Scientist: The target is a winged helix DNA-binding protein from Actinomycetes: MAATLGELAGLLIGRASRLERAIGAALSGTPLGAPHWLVLTALHGRADGATMSDVAQLVSLPAATLTRSVDRLVDHALVHRTLDGADRRRVLVGLTDRGRTTYDEHRAAVETALAAELDALAGWEREALRGLLTRTP

The starting nanobody, numbered sequentially along its chain, is: QVQLVESGGGLVQSGDSLRLSCTASGRSIKNYWVGWYRQAPGKRRELVADIWSNGKIDYADSVKGRFTISRDNTKDTVYLQMNSLKPEDTAVYYCNADDAKSDDRYWGKGTQVTVSS

This is the structural model for those sequences.
Amino acid sequence: MAATLGELAGLLIGRASRLERAIGAALSGTPLGAPHWLVLTALHGRADGATMSDVAQLVSLPAATLTRSVDRLVDHALVHRTLDGADRRRVLVGLTDRGRTTYDEHRAAVETALAAELDALAGWEREALRGLLTRTP
Amino acid sequence: QVQLVESGGGLVQSGDSLRLSCTASGRSIKNYWVGWYRQAPGKRRELVADIWSNGKIDYADSVKGRFTISRDNTKDTVYLQMNSLKPEDTAVYYCNADDAKSDDRYWGKGTQVTVSS
């Protein structure tokens, strides 16, 4: 039975919601939710920091949500903003030492929760799914 | 709505102790992250100490070993015990209560701490 596009969209939306809830549950007791975690993950891979435009491209959050998430992370001293030395009109965001430590301390719990949500998929099926989703920008 | 009121500030001598209190009214903050910040004139506000809803505690390096944060949930109050005060600790001290999952964020109006030499 072939799925309609509407049925496929519903499955993807439902799965994304479950993953977001899993991230939030793994971060219980912290001031962090899924949007904050996605920002920390994006910045963890950027030793030199990133512009807000770079972060926006990496995390695919609505702009208002991204701005609020970064502001909250700055307030918690997990992220900092600096002026770019070469272009003082550019603002870079990056992890503080505390932000990096917080990410490292919670990464395993988040990854375990995400793996549990995908447990019904074999490893090769997860890799195939990754390939299919990467083909759609 | 939550209102946060800081108290316990004042003028003291170098080496003295003070205990700051941040008391919530309206709604309990027992499950919130609570942070103490300070801001000296002309300086950026800096996080000094915090306590997470899961009980994790952290301190800025400049106060580690001298300051202690604690929470009394029966009074909806978070304390900052400040020992061995230095003139460099002079600032307005603010508390912030935050629940990132609900977008609830509350700031107090601050309490002045002045440490003379």

Every structure and binding outcome here is predicted from modelled complexes rather than measured.

What does S53D/R105N do to the binder?

Colleague: It is predicted to destabilize the complex severely. In the starting design, S53 in CDR2 hydrogen-bonds to the backbone of target G29, while R105 in CDR3 forms a salt bridge with target D75 but lies against the like-charged target R72. The variant has no reliable pose, and neither edit can be singled out.

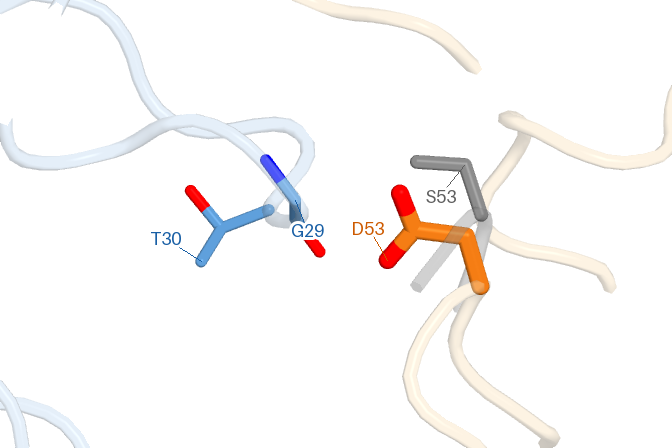
S53D near target G29 and T30, with the old side chain gray, the new one orange and target residues blue. Dashes in these pictures mark polar contacts in a single prediction; some don't hold up in repeat predictions, and the text doesn't count them.

Scientist: And W33A/R105F?

Colleague: That comes out ahead in the prediction and becomes the parent sequence. In CDR1, W33 touches target P31 and H76, whereas alanine touches only P31. F105 gives up the salt bridge but rests against target R72 without charge repulsion. Binder W52 also gains contacts with target L78, R98 and T102. Less crowding and less repulsion could both contribute.

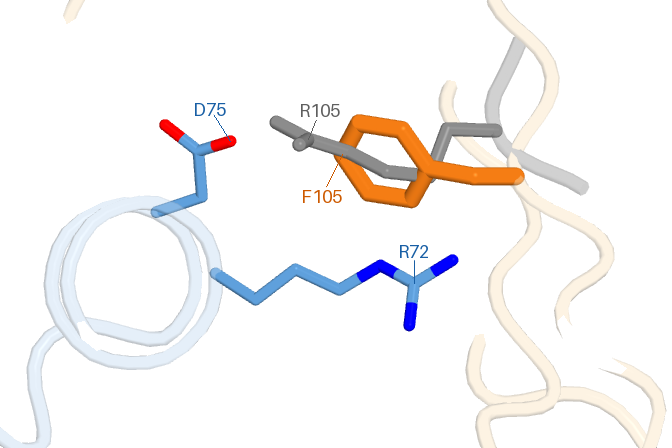
R105F beside target R72 and D75.

Scientist: What about A33R/N54D?

Colleague: The modelled interaction gets weaker. Arginine reaches target H76, and D54 in CDR2 keeps asparagine's backbone hydrogen bond with target G29. Binder W52, however, loses target L78 and R98. Renewed bulk at 33 may shift the binder, though the new charge at 54 could also matter.

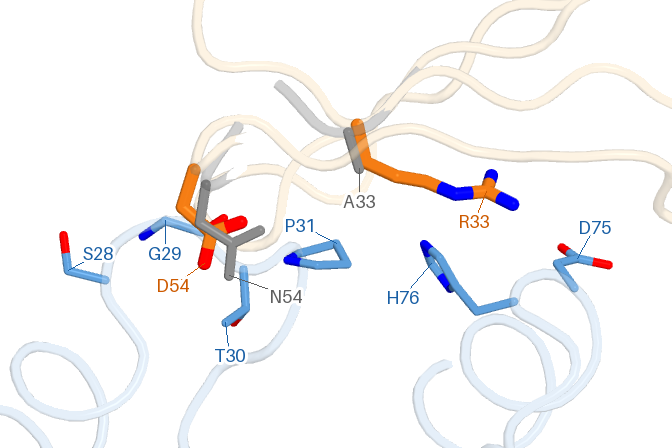
A33R and N54D with target S28 to P31, D75 and H76.

Scientist: How does S53D/D98E fare?

Colleague: It scores far below the parent sequence. Binder D98 in CDR3 normally forms a salt bridge with target R72 and a hydrogen bond with H76. Glutamate keeps the charge on a longer arm, but the variant's placement is too uncertain to read contacts, and S53D could be responsible.

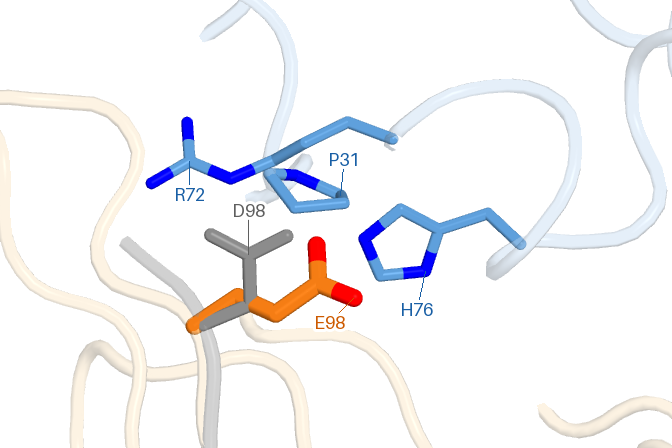
D98E overlaid on the parent's pose, near target P31, R72 and H76.

Scientist: Then what does S53D do alone?

Colleague: It is predicted to bind much worse. The backbone hydrogen bond with target G29 survives, but the bond from the serine side chain is lost, even though binder N54 picks one up. Serine's hydroxyl can donate to a backbone carbonyl and aspartate ordinarily cannot, which may explain all three S53D results.

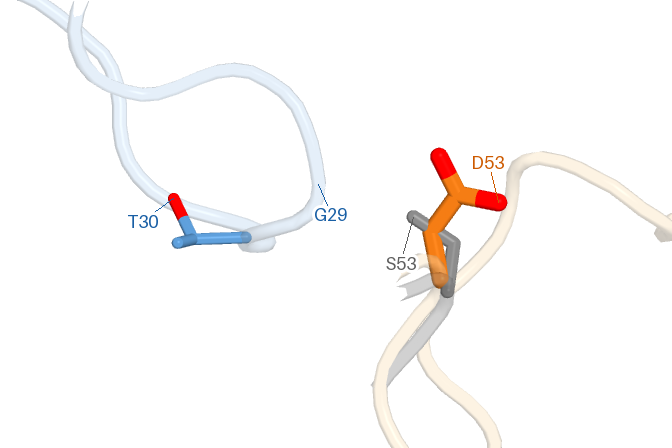
S53D beside target G29 and T30.

Scientist: What happens with W52T/D104W?

Colleague: The modelled interaction gets far weaker, with no dependable pose. W52 in CDR2 spans target T30, P31, L78, R98 and T102, a surface much too broad for threonine. D104 in CDR3 has no steady contact, so I suspect the loss of W52, although the added tryptophan may interfere too.

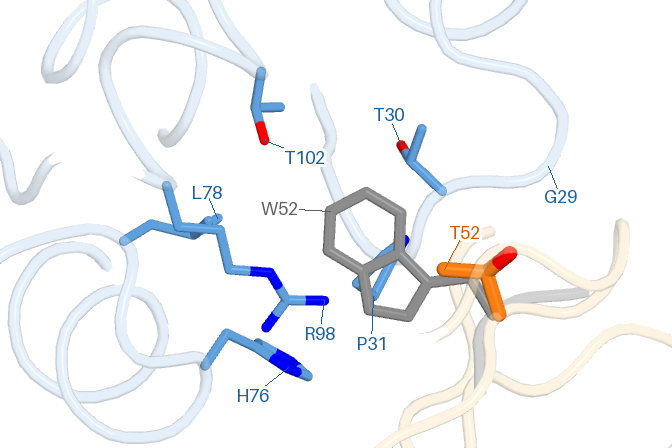
W52T overlaid on the parent's pose, among target residues including P31, L78, R98 and T102.

Scientist: And D50I/K101Q?

Colleague: This pair falls far behind in the prediction. D50 in CDR2 forms a salt bridge with target R98, which isoleucine cannot make. K101 in CDR3 touches target G24 and hydrogen-bonds to its backbone, and glutamine is shorter and uncharged. The model cannot place the variant with confidence, and either loss might matter.

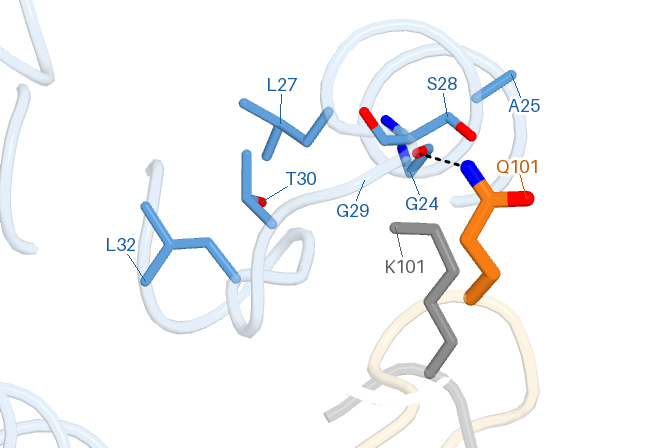
K101Q near target G24, A25, L27 to T30 and L32.

Scientist: Where does N54F/D58V land?

Colleague: It scores well below the parent sequence, a large drop. F54 lies against target S28 and G29, but the backbone hydrogen bonds from binder 53 and 54 to G29 disappear. V58 in CDR2 touches target R98 without aspartate's salt bridge, and binder D50 loses its bridge there too. Both anchors of CDR2 seem disturbed.

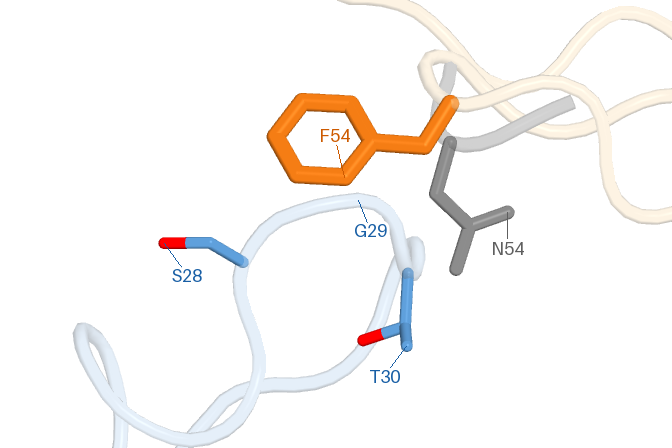
N54F beside target S28, G29 and T30.

Scientist: What about D58N?

Colleague: It is predicted to stabilize the complex, and it carries forward into the parent sequence. Asparagine still touches target R98 but gives up the salt bridge. The contacts don't explain the gain. Perhaps, with binder D50 already pairing with that arginine, a second negative charge is unnecessary.

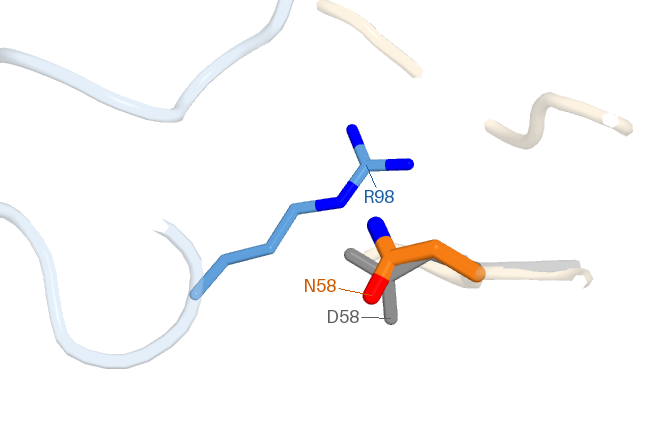
D58N beside target R98.

Scientist: Does A100L change anything?

Colleague: The prediction is essentially unchanged, so the parent sequence stays. This CDR3 position keeps its backbone hydrogen bond and contact with target P31, while leucine extends to target H36, R72 and H76. There seems to be room for it, but extra contact alone brings no clear benefit.

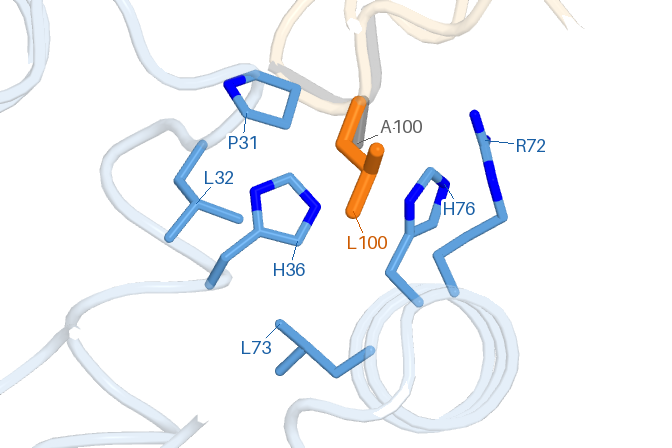
A100L among target P31, L32, H36, R72, L73 and H76.

Scientist: And N54S?

Colleague: It scores level with the parent sequence and isn't kept. Serine retains the backbone hydrogen bond with target G29 and adds another from its side chain. Either small, neutral polar residue appears to suit this spot against the target's loop.

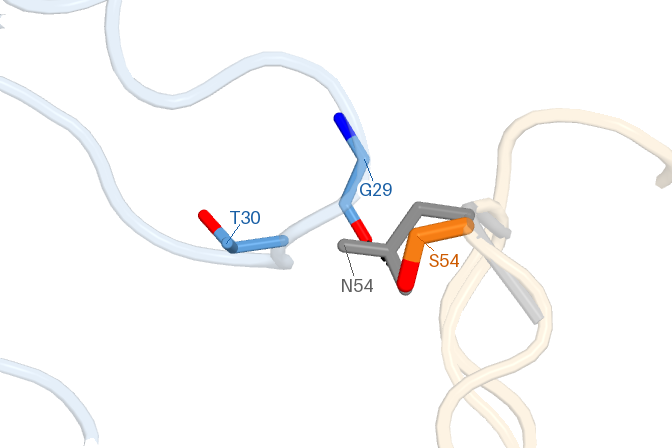
N54S beside target G29 and T30.

Scientist: How about A33E/A100L?

Colleague: The predicted complex is strongly destabilized. L100 makes the same contacts as before, and E33 reaches target H76 and hydrogen-bonds to it. Since A100L alone is neutral, suspicion falls on glutamate, whose size or charge may cost more than that bond returns.

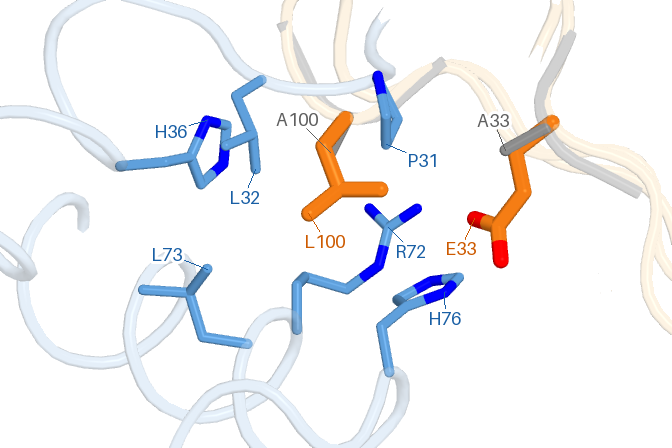
A100L and A33E with target P31, L32, H36, R72, L73 and H76.

Scientist: What do A33L/F105L do together?

Colleague: They come out far behind in the prediction. L33 adds contact with target H76, L105 touches target R72 as phenylalanine does, and binder S53 loses its backbone hydrogen bond with target G29. Bulk at 33 may displace CDR2, but losing the aromatic ring at 105 could contribute.

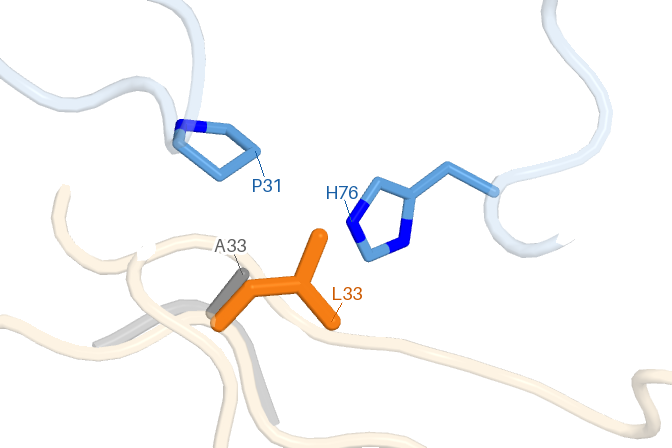
A33L beside target P31 and H76.

Scientist: What is the result of D98N?

Colleague: Predicted binding is about the same, and the parent sequence stands. Asparagine keeps the hydrogen bond to target H76, while the salt bridges from binder D98 and D103 to target R72 both vanish. Those charge pairs seem dispensable.

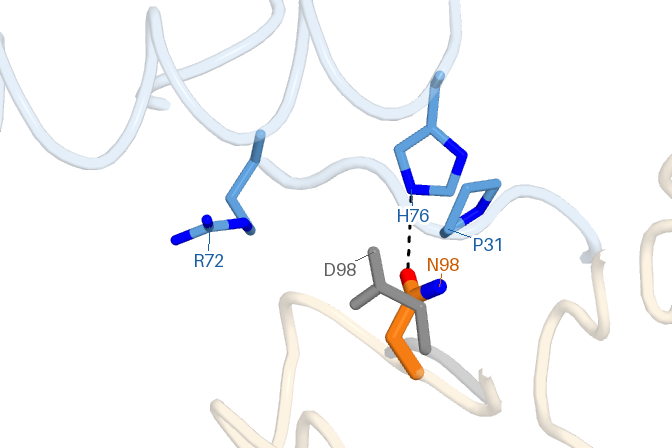
D98N near target P31, R72 and H76.

Scientist: And W52F/K56R?

Colleague: The variant is predicted to bind far worse and has no trustworthy pose. Both edits look conservative, but phenylalanine offers less surface than W52, and arginine changes the geometry available for K56's salt bridge from CDR2 to target E105. Either could be the cause.

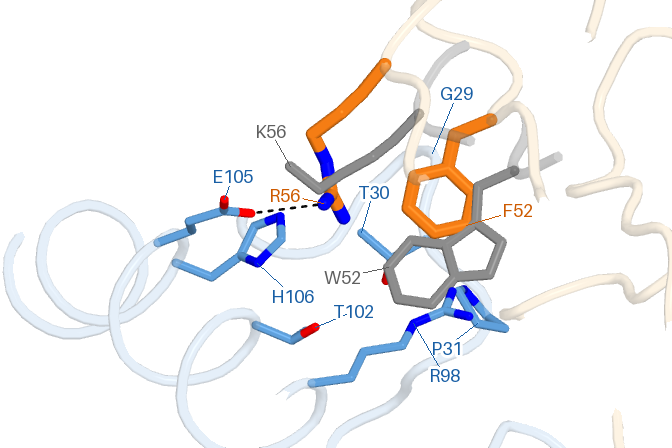
W52F and K56R with target residues including P31, R98, T102 and E105.

Scientist: What does A33K do?

Colleague: It scores far below the parent sequence, and the model finds no convincing arrangement. Alanine fits against target P31, so a long, charged lysine probably cannot be accommodated there. This time position 33 is the only change.

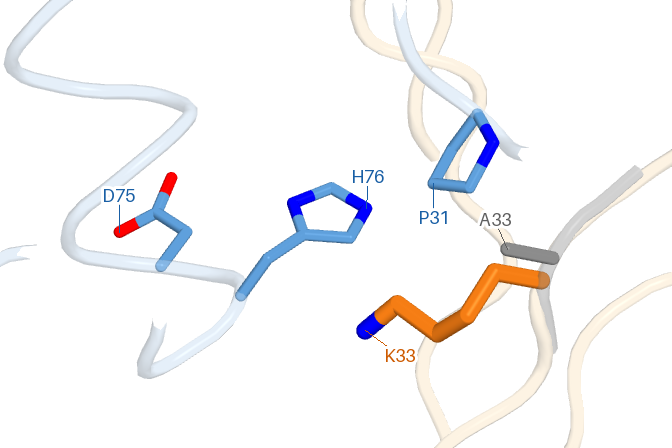
A33K near target P31, D75 and H76.

Scientist: How does D98S/A100L compare?

Colleague: The modelled interaction gets stronger, making this the parent sequence. S98 keeps the hydrogen bond to target H76, though the salt bridges to target R72 go. L100 contacts target P31, H36 and R72. Binder K101 gains contact with target L27 and a hydrogen bond to L32's backbone, and F105 now touches target D75. The smaller serine may let CDR3 settle closer, but without D98S alone, I can't say whether it needs the leucine.

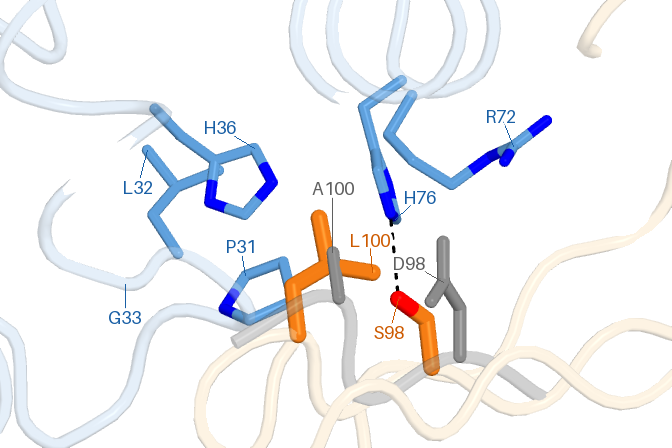
A100L and D98S with target P31, L32, G33, H36, R72 and H76.

Scientist: And A33L on that background?

Colleague: It is predicted to destabilize the complex greatly. Leucine again reaches target H76, and binder S53 again loses its backbone hydrogen bond with target G29. Binder K101 shifts too, losing target G24 and its bond to L27's backbone. Even an uncharged side chain is costly here, which points to size.

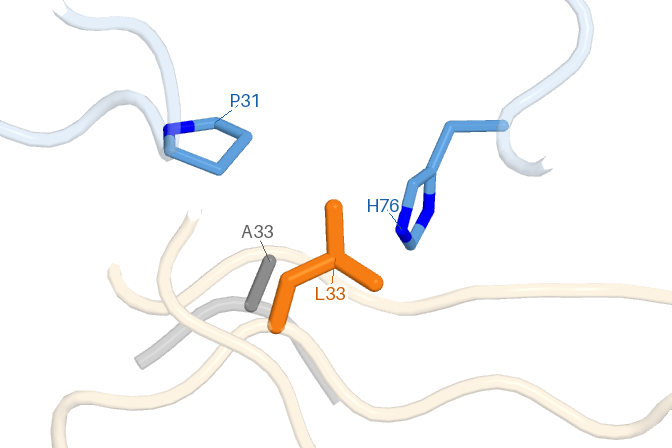
A33L next to target P31 and H76.

Scientist: Which design comes out best overall?

Colleague: The one carrying W33A/D58N/D98S/A100L/R105F, which scores far above the start and has a confidently predicted interface: QVQLVESGGGLVQSGDSLRLSCTASGRSIKNYAVGWYRQAPGKRRELVADIWSNGKINYADSVKGRFTISRDNTKDTVYLQMNSLKPEDTAVYYCNASDLKSDDFYWGKGTQVTVSS

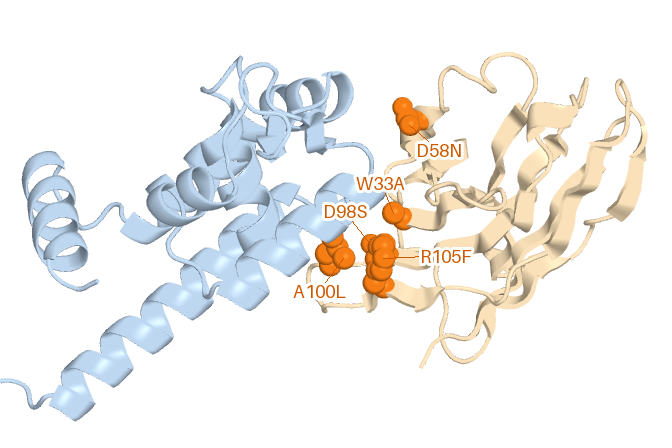
The final complex, with the target pale blue, the binder pale orange and the side chains that differ from the start as orange spheres.

Scientist: So what does this target want from a binder?

Colleague: The predictions favor a close fit around the target's G29 to L32 loop. On the binder, that means alanine at 33 against target P31, serine at 53 bonding to the target's G29 backbone, and a small neutral polar residue at 54.

The best modelled interface also retains W52 across the target's P31, L78 and T102 patch, D50 paired with target R98, K56 paired with target E105, and K101 bonding to the loop's backbone. These four are only edited in pairs, so their individual importance is less certain.

Elsewhere, the predictions favor neutral binder residues: asparagine at 58 beside target R98, serine at 98 bonding to target H76 together with leucine at 100, and phenylalanine at 105 against target R72 and D75. They argue against larger side chains at 33 and aspartate at 53, and suggest caution about shrinking W52 or putting a bulky ring at 54. An added contact or salt bridge is no guarantee of better predicted binding.